# Designing a minibinder against a four helix bundle protein

The target was a four helix bundle protein from Candidatus Uhrbacteria.

Target sequence: MFVEPYKNLLVWQKANELRRMIFQLTQPLEKNHRRLASQMQAAARSVPQNIAEAYKKGQLGTLIQATKVSGGSLEELLEDLEDCQEDGIIDPEKCAAALKNGRNTKYFIDRYLVGLIKKQASGTWKSRWNPK

Starting binder sequence: MDKEILQKLYDLVKNSSDDDDEEFDRTAMYILDNTDDDELDKIIYAYGAGKGSRAEIIRKLLAKLAELMA

Co-folded model of the target and the binder:
């Protein structure tokens, strides 16, 4: 079975795990907090999706910028989770688990970005035009 | 927390190479996924935020893992 190369990235794996968790976490919100649920789901999808799309293009500058955009979507999601925790509209234990998963994902976004910026500065990154 | 798992994490951190960022980040992932300790999380997040050298972060992780195994 073919696995898309971006699915081997730690950052994508953690972001996708978060996306799945947020989808499940927000289902009870669909009835009484529909716009919030939709916003959180969109932010959560955006985190892995921006990285995956840019990775497929194979251009380092595009990937650096997309990773920064994913970071912004993650910060938006973390703020929504903190608000849900404060307002008591999500189960406290599930909300705390989502916050931890989100903070873990932030670690991998930051580390991925550091690695990409090092490759840009050193000229060692291999684009899809020069895979070797 | 399972002391056998903690010992494996300790050994991974202790034996990590100085110049392999991907290896360290996989070890960090293992710690985050297999422990339930706020101090370990805070140490890792500080490194991600650029606070502290890898050598300092490794020393802190080893000390905390040893404490948890005691």
């Amino acid at each position: 079975m073919f696995v898309e190369p971006y699915k081997n990235l730690l950052v994508w794996q953690k972001a996708n795990e978060l996306r799945r968790m947020i989808f499940q976490l927000t289902q009870p919100l669909e009835k009484n907090h529909r716009r919030l649920a939709s916003q959180m789901q969109a932010a959560a999808r955006s985190v892995p999706q921006n990285i995956a799309e840019a990775y497929k293009k194979g251009q380092l500058g595009t990937l650096i910028q997309a990773t920064k955009v994913s970071g912004g979507s993650l910060e938006e999601l973390l703020e929504d989770l903190e608000d849900c925790q404060e307002d008591g509209i999500i189960d406290p234990e599930k909300c705390a688990a989502a916050l931890k998963n989100g903070r873990n994902t932030k670690y991998f976004i930051d580390r991925y970005l550091v690695g990409l910026i090092k490759k840009q500065a050193s000229g060692t990154w291999k684009s899809r035009w020069n895979p070797k | 927390m399972d002391k056998e798992i903690l010992q494996k994490l300790y050994d991974l951190v202790k034996n990590s190479s100085d110049d392999d960022d991907e290896e360290f980040d996989r070890t960090a992932m293992y710690i985050l996924d297999n422990t339930d300790d706020d101090e370990l999380d805070k140490i890792i997040y500080a490194y991600g935020a650029g606070k502290g050298s890898r050598a300092e972060i490794i020393r802190k992780l080893l000390a905390k893992l040893a404490e948890l195994m005691a």

All structures and outcomes here were computed by a model, and none was tested experimentally.

## 1. Variant R26L, Y47W

The predicted outcome of R26L and Y47W was a large loss in target engagement relative to the template, the best design so far (here the starting binder). Binder Arg26 had rested against target Leu10, while binder Tyr47 lay against target Tyr107 and Arg111, hydrogen bonding to the latter. The variant could not be placed reliably, so crowding by the larger tryptophan remained conjecture.

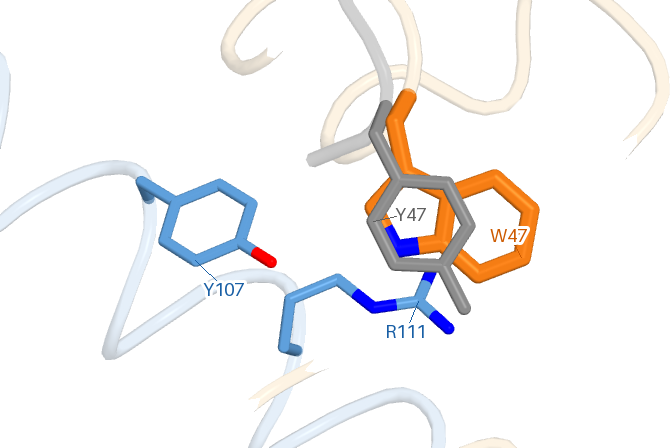
Y47W beside target Tyr107 and Arg111, with the old side chain gray, the new one orange and target residues blue. Dashes in these pictures mark polar contacts in a single prediction; the description keeps to bonds found in a majority of the models.

## 2. Variant Y45M, G48K

According to the model, the Y45M, G48K variant should bind far less tightly than the template. Tyr45, on binder helix 3, had packed against target Arg103 and Asn104 and hydrogen bonded to Asn104. Binder Gly48 had grazed target Tyr107, Asp110 and Arg111. No dependable complex emerged; methionine lacks the hydroxyl, and lysine may have been too long for the gap.

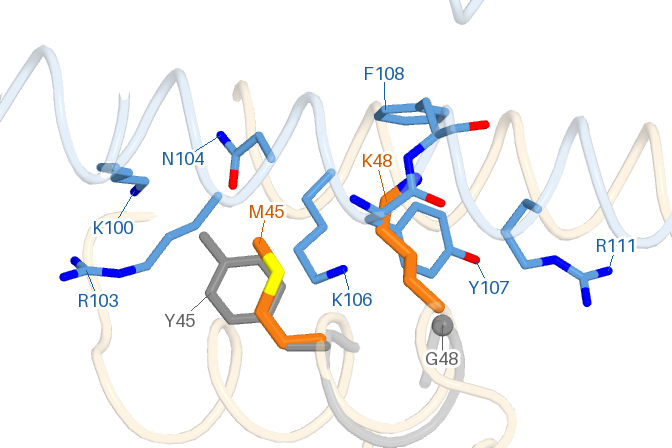
Y45M and G48K, overlaid on the template's pose, near target Arg103, Asn104, Tyr107 and Arg111.

## 3. Variant D21E, Y45S, A49K

Predicted affinity after D21E, Y45S and A49K stood far below the template's. Asp21, on binder helix 2, had formed salt bridges with target Arg111 and Lys118, whereas binder Ala49 had no persistent contact. Glutamate kept the negative charge, but serine gave up the ring at position 45. With the pose uncertain, the cause stayed open.

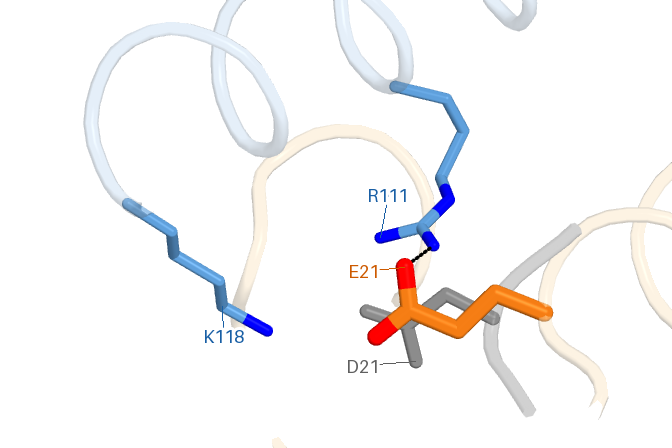
D21E beside target Arg111 and Lys118.

## 4. Variant D25R, D33E, Y45I

For D25R, D33E and Y45I, the computed verdict was a severely impaired binder. Binder Asp25 had hydrogen bonded to target Tyr107 and paired with target Arg111, and binder Asp33 had paired with target Lys14. No reliable pose was found. Placing arginine opposite Arg111 plausibly turned attraction into repulsion, although binder Tyr45 was lost too.

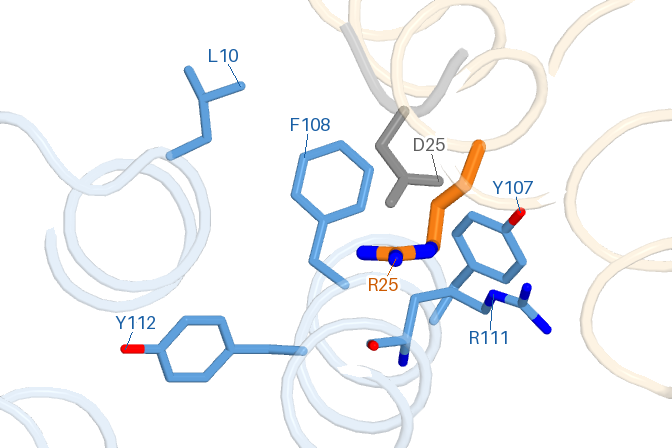
D25R among target Leu10, Tyr107, Phe108 and Arg111.

## 5. Variant I44L, Y47F

The I44L, Y47F variant was predicted to bind the target better and became the template. On binder helix 3, Leu44 lay against target Tyr107 as isoleucine had. Phe47 kept the packing against target Tyr107 and Arg111 but gave up the hydrogen bond to Arg111. A backbone hydrogen bond from binder Thr35 to target Lys100 also disappeared.

These contacts did not explain the gain. A snugger nonpolar fit around Tyr107 was possible, but neither replacement could be credited alone.

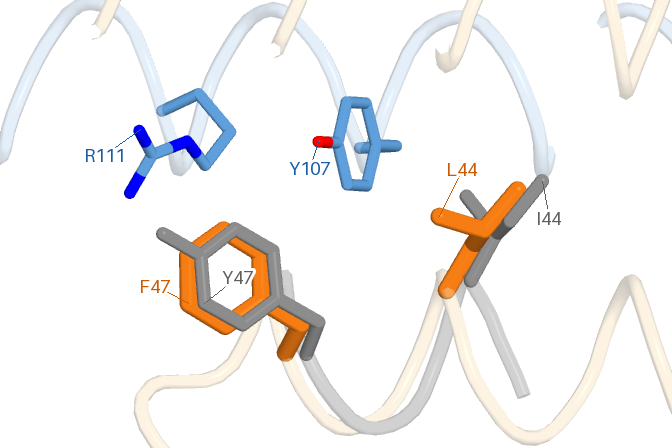
Y47F and I44L against target Tyr107 and Arg111.

## 6. Variant D25E, L44A, F47L

Versus the new template, D25E, L44A and F47L were expected to bind far worse. Binder Asp25, Leu44 and Phe47 had all touched target Tyr107, and the variant had no trustworthy pose. Shrinking the hydrophobic side chains probably uncovered that ring, while the longer glutamate may have misplaced its charge.

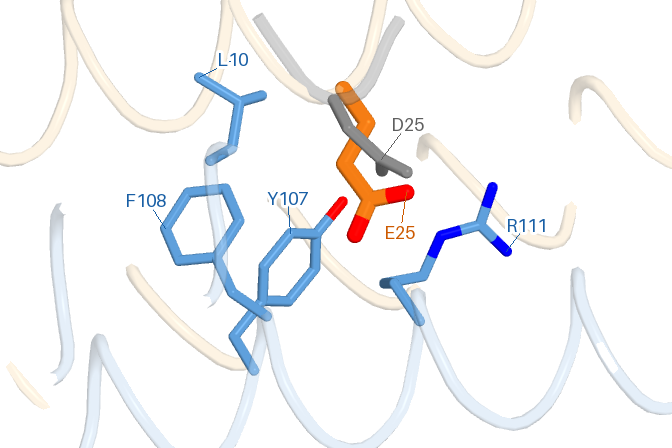
D25E, overlaid on the template's pose, near target Tyr107, Phe108 and Arg111.

## 7. Variant D2S, M29S, L32F

The modelled outcome of D2S, M29S and L32F was improved engagement, and all were carried into the next template. Binder Met29 had packed against target Leu10, Lys14 and Phe108; Ser29 still touched Phe108 and now hydrogen bonded to Lys14. Binder Phe32 retained leucine's contacts with target Asn104 and Phe108 and also reached Tyr107. Binder Arg26 left target Leu10, and position 2 had no lasting contact before or after.

The broader aromatic surface, the new hydrogen bond or both may have helped.

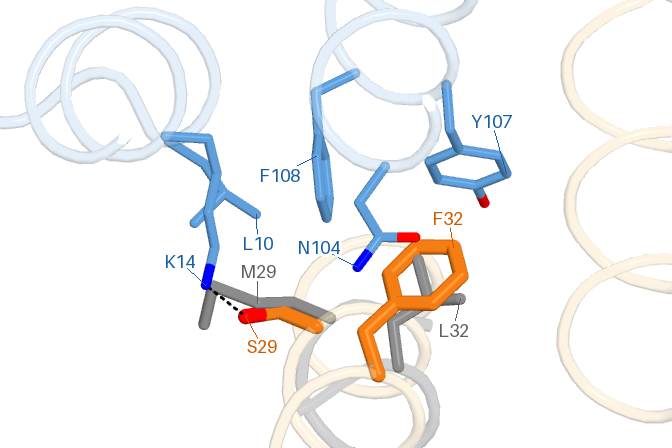
L32F and M29S facing target Lys14, Asn104, Tyr107 and Phe108.

## 8. Variant D21E, Y45S, G48A

By prediction, the D21E, Y45S, G48A variant should bind much less tightly than the template. Binder Glu21 held target Arg111 but lost Lys118, and Ser45 made no stable contact. Binder Ala48 settled against target Tyr107 and Arg111, yet the salt bridges from binder Asp33 to target Lys14 and from binder Asp41 to target Lys100 vanished. Fresh contacts, including binder Glu22 against target Leu10, apparently could not compensate.

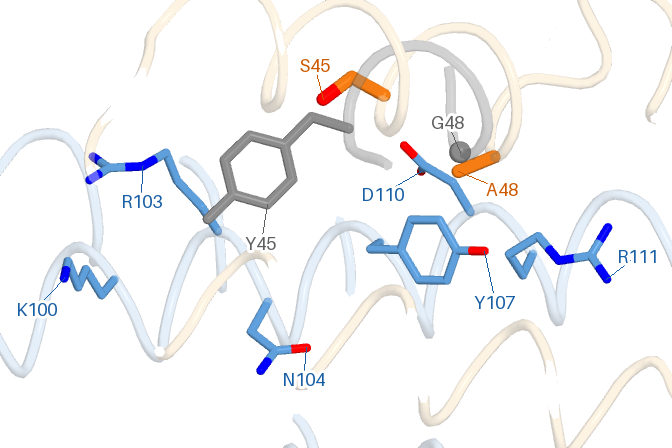
G48A and Y45S near target Arg103, Asn104, Tyr107 and Arg111.

## 9. Variant D25N, A28L, F32W

Computed affinity after D25N, A28L and F32W fell far below the template's. All these helix 2 positions of the binder had touched target Tyr107, and no convincing pose remained. Asparagine removed the charge paired with target Arg111, while leucine and tryptophan may have overfilled the space around Tyr107.

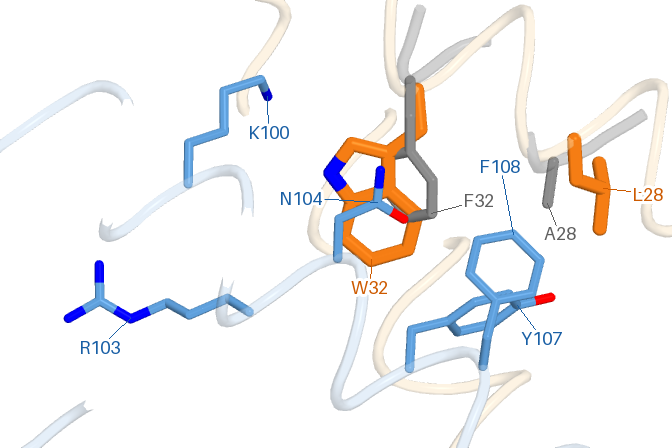
F32W and A28L near target Asn104, Tyr107 and Phe108.

## 10. Variant D33Q, D41Y, Y45S

The predicted verdict on D33Q, D41Y and Y45S was a greatly weakened binder. Binder Gln33 lost the salt bridge to target Lys14 and only brushed target Lys100, Asn101 and Asn104. Binder Tyr41 exchanged the salt bridge to Lys100 for packing against target Arg103, and Ser45 again found no lasting partner. Neutral groups seemed poor substitutes opposite these lysines, though the missing Tyr45 confounded that reading.

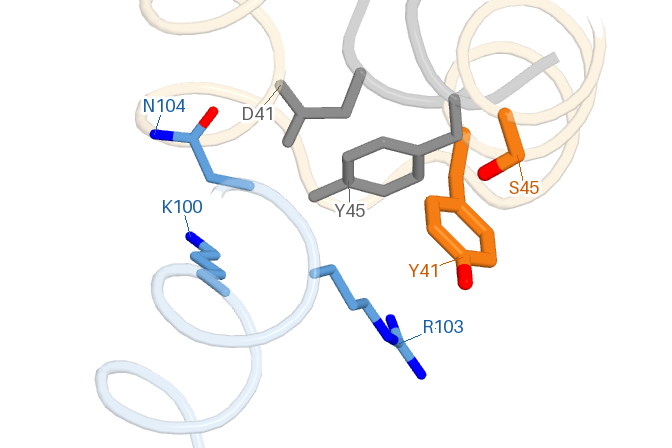
Y45S and D41Y beside target Lys100, Arg103 and Asn104.

## 11. Variant L44F, Y45N

The L44F, Y45N variant was modelled to bind worse than the template. Binder Phe44 still met target Tyr107, but binder Phe47 no longer did, perhaps displaced by the added bulk. Binder Asn45 hydrogen bonded to the backbone of target Arg103 in place of tyrosine's packing and its bond to Asn104. That polar contact may have helped keep the loss smaller than in the other variants at position 45.

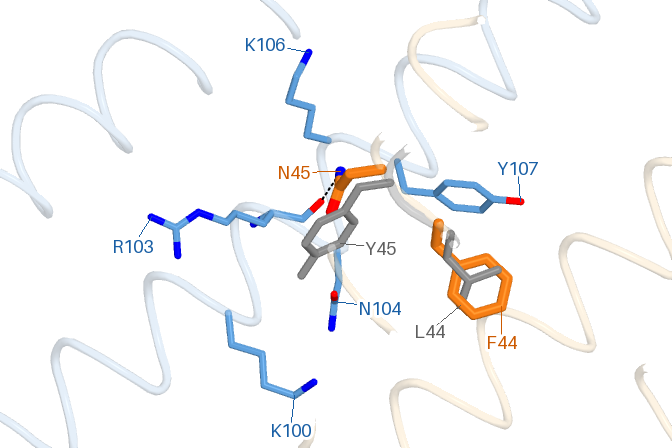
Y45N and L44F near target Arg103, Asn104 and Tyr107.

## 12. Variant A28S, D33G, A49L

Against the template, A28S, D33G and A49L gave far weaker predicted binding. Binder Ser28 left target Tyr107 and merely grazed Phe108, while binder Gly33 abandoned target Lys14. Binder Leu49 reached target Tyr107, Asp110 and Arg111, where alanine had only skimmed Asp110. Binder Asp19 gained a salt bridge to target Lys118, but binder Asp25 lost its hold on Tyr107. The new contacts seemingly came at the expense of more useful ones.

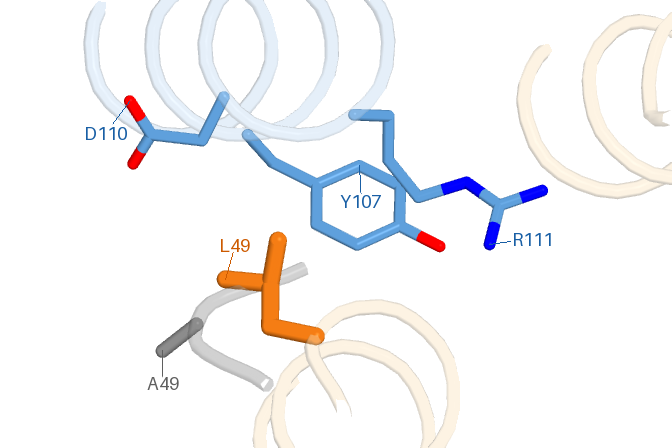
A49L against target Tyr107, Asp110 and Arg111.

## 13. Variant F32Q, L44I, F47W

The expected outcome of F32Q, L44I and F47W was a steep loss of engagement. Binder Gln32 hydrogen bonded to target Asn104 but no longer covered Tyr107 or Phe108. Binder Ile44 and Trp47 kept their predecessors' partners, so the lost aromatic packing at position 32 was the likeliest explanation. Binder Arg54 no longer sat near the like-charged target Arg111, which did not rescue the variant.

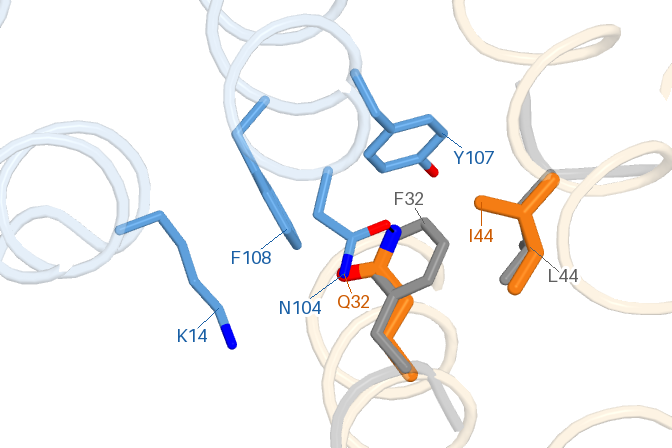
F32Q and L44I near target Asn104, Tyr107 and Phe108.

## 14. Variant F32L, L44A, F47Y

In the model, the F32L, L44A, F47Y variant should bind far more weakly than the template. Each replaced binder residue had packed against target Tyr107, and the new pose was unreliable. Leu32 and Tyr47 had been tolerated in the starting binder, so suspicion fell on the small Ala44, shared with variant 6 but never tested alone.

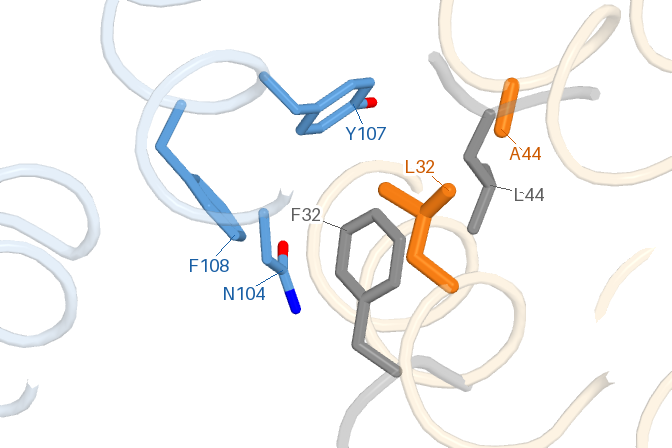
F32L and L44A near target Asn104, Tyr107 and Phe108.

## 15. Variant D21S, Y45F

Modelled affinity after D21S and Y45F lay far beneath the template's. Binder Ser21 scarcely reached target Arg111 and could form no salt bridge with it or Lys118. Binder Phe45 stayed against target Arg103 but lost Asn104. Removing a tyrosine hydroxyl had been compatible with a gain at position 47; here it may have been costly, though the lost charge could also account for the result.

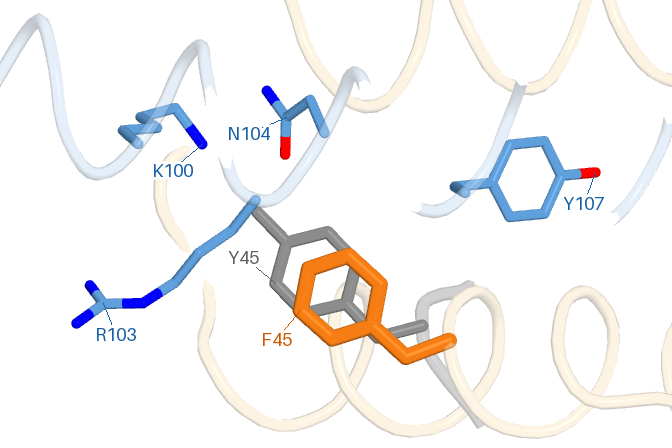
Y45F beside target Arg103 and Asn104.

## 16. Variant F32T, T35E, A49H

For F32T, T35E and A49H, the modelled verdict was a strongly impaired binder. Binder Thr35, in a loop, had only skimmed target Lys100, as binder Ala49 had target Asp110. No pose could be trusted, but threonine was probably too small to replace the Phe32 ring against target Asn104, Tyr107 and Phe108.

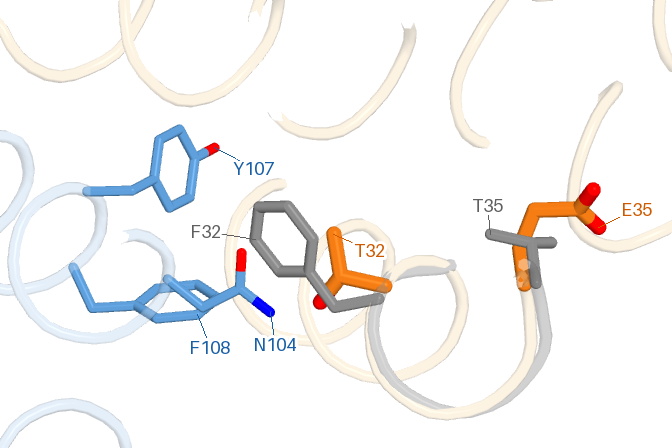
F32T and T35E, shown with target Asn104, Tyr107 and Phe108.

## 17. Variant A28M, D33W

The A28M, D33W variant was predicted to bind much worse than the template. Binder Ala28 had fitted against target Tyr107, and binder Asp33 had paired with target Lys14. The complex was too uncertain to interpret directly, but methionine may have crowded the ring, and tryptophan offered the lysine no negative charge.

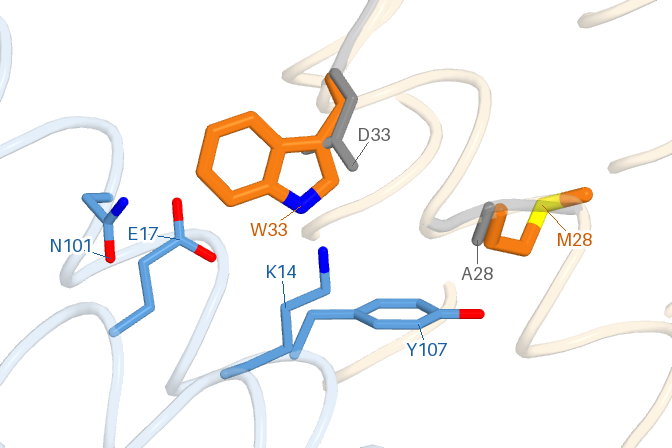
D33W and A28M, overlaid on the template's pose, near target Lys14, Glu17, Asn101 and Tyr107.

## 18. Variant F32N, G48V

Versus the template, F32N and G48V were computed to bind far worse. Binder Asn32 kept target Asn104 and gained a backbone hydrogen bond to Lys100, but lost Tyr107 and Phe108. Binder Val48 pressed against target Tyr107, Asp110 and Arg111. Meanwhile binder Asp25 lost Tyr107, and binder Asp41 lost its salt bridge to Lys100. Valine may have wedged the surfaces apart, compounding the missing ring.

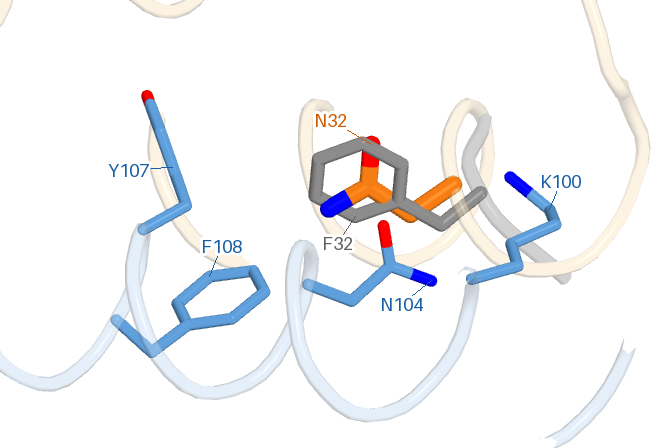
F32N beside target Lys100, Asn104, Tyr107 and Phe108.

## The best design and what the target favored

Variant 7 was the best design. It carried D2S, M29S, L32F, I44L and Y47F, was predicted to bind better than the starting binder, and had a confidently modelled interface.

Final binder sequence: MSKEILQKLYDLVKNSSDDDDEEFDRTASYIFDNTDDDELDKILYAFGAGKGSRAEIIRKLLAKLAELMA

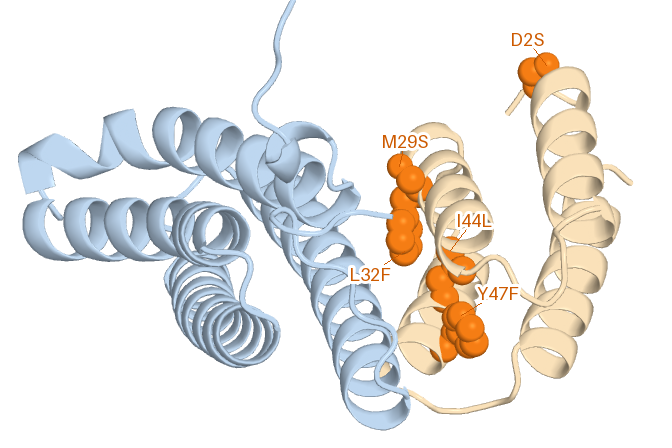
The whole final complex, with the target pale blue, the binder pale orange and side chains differing from the start as orange spheres.

Because replacements always came in groups, preferences at single positions were inferences. The predictions favored a close nonpolar fit around target Tyr107, supplied by binder Ala28, Phe32, Leu44 and Phe47, with Phe32 also covering target Phe108. Binder Ser29 offered a hydroxyl to target Lys14, and binder Tyr45 provided both ring and hydroxyl at target Arg103 and Asn104.

Around this core, the predictions favored binder aspartates opposite the target's positive charges: Asp21 at Arg111 and Lys118, Asp25 at Arg111, Asp33 at Lys14, and Asp41 at Lys100. They disfavored variants that neutralized, reversed or lengthened these acids, replaced Tyr45, put small or polar side chains at binder position 32, shrank Leu44 to alanine, or added bulk at binder positions 28, 48 and 49.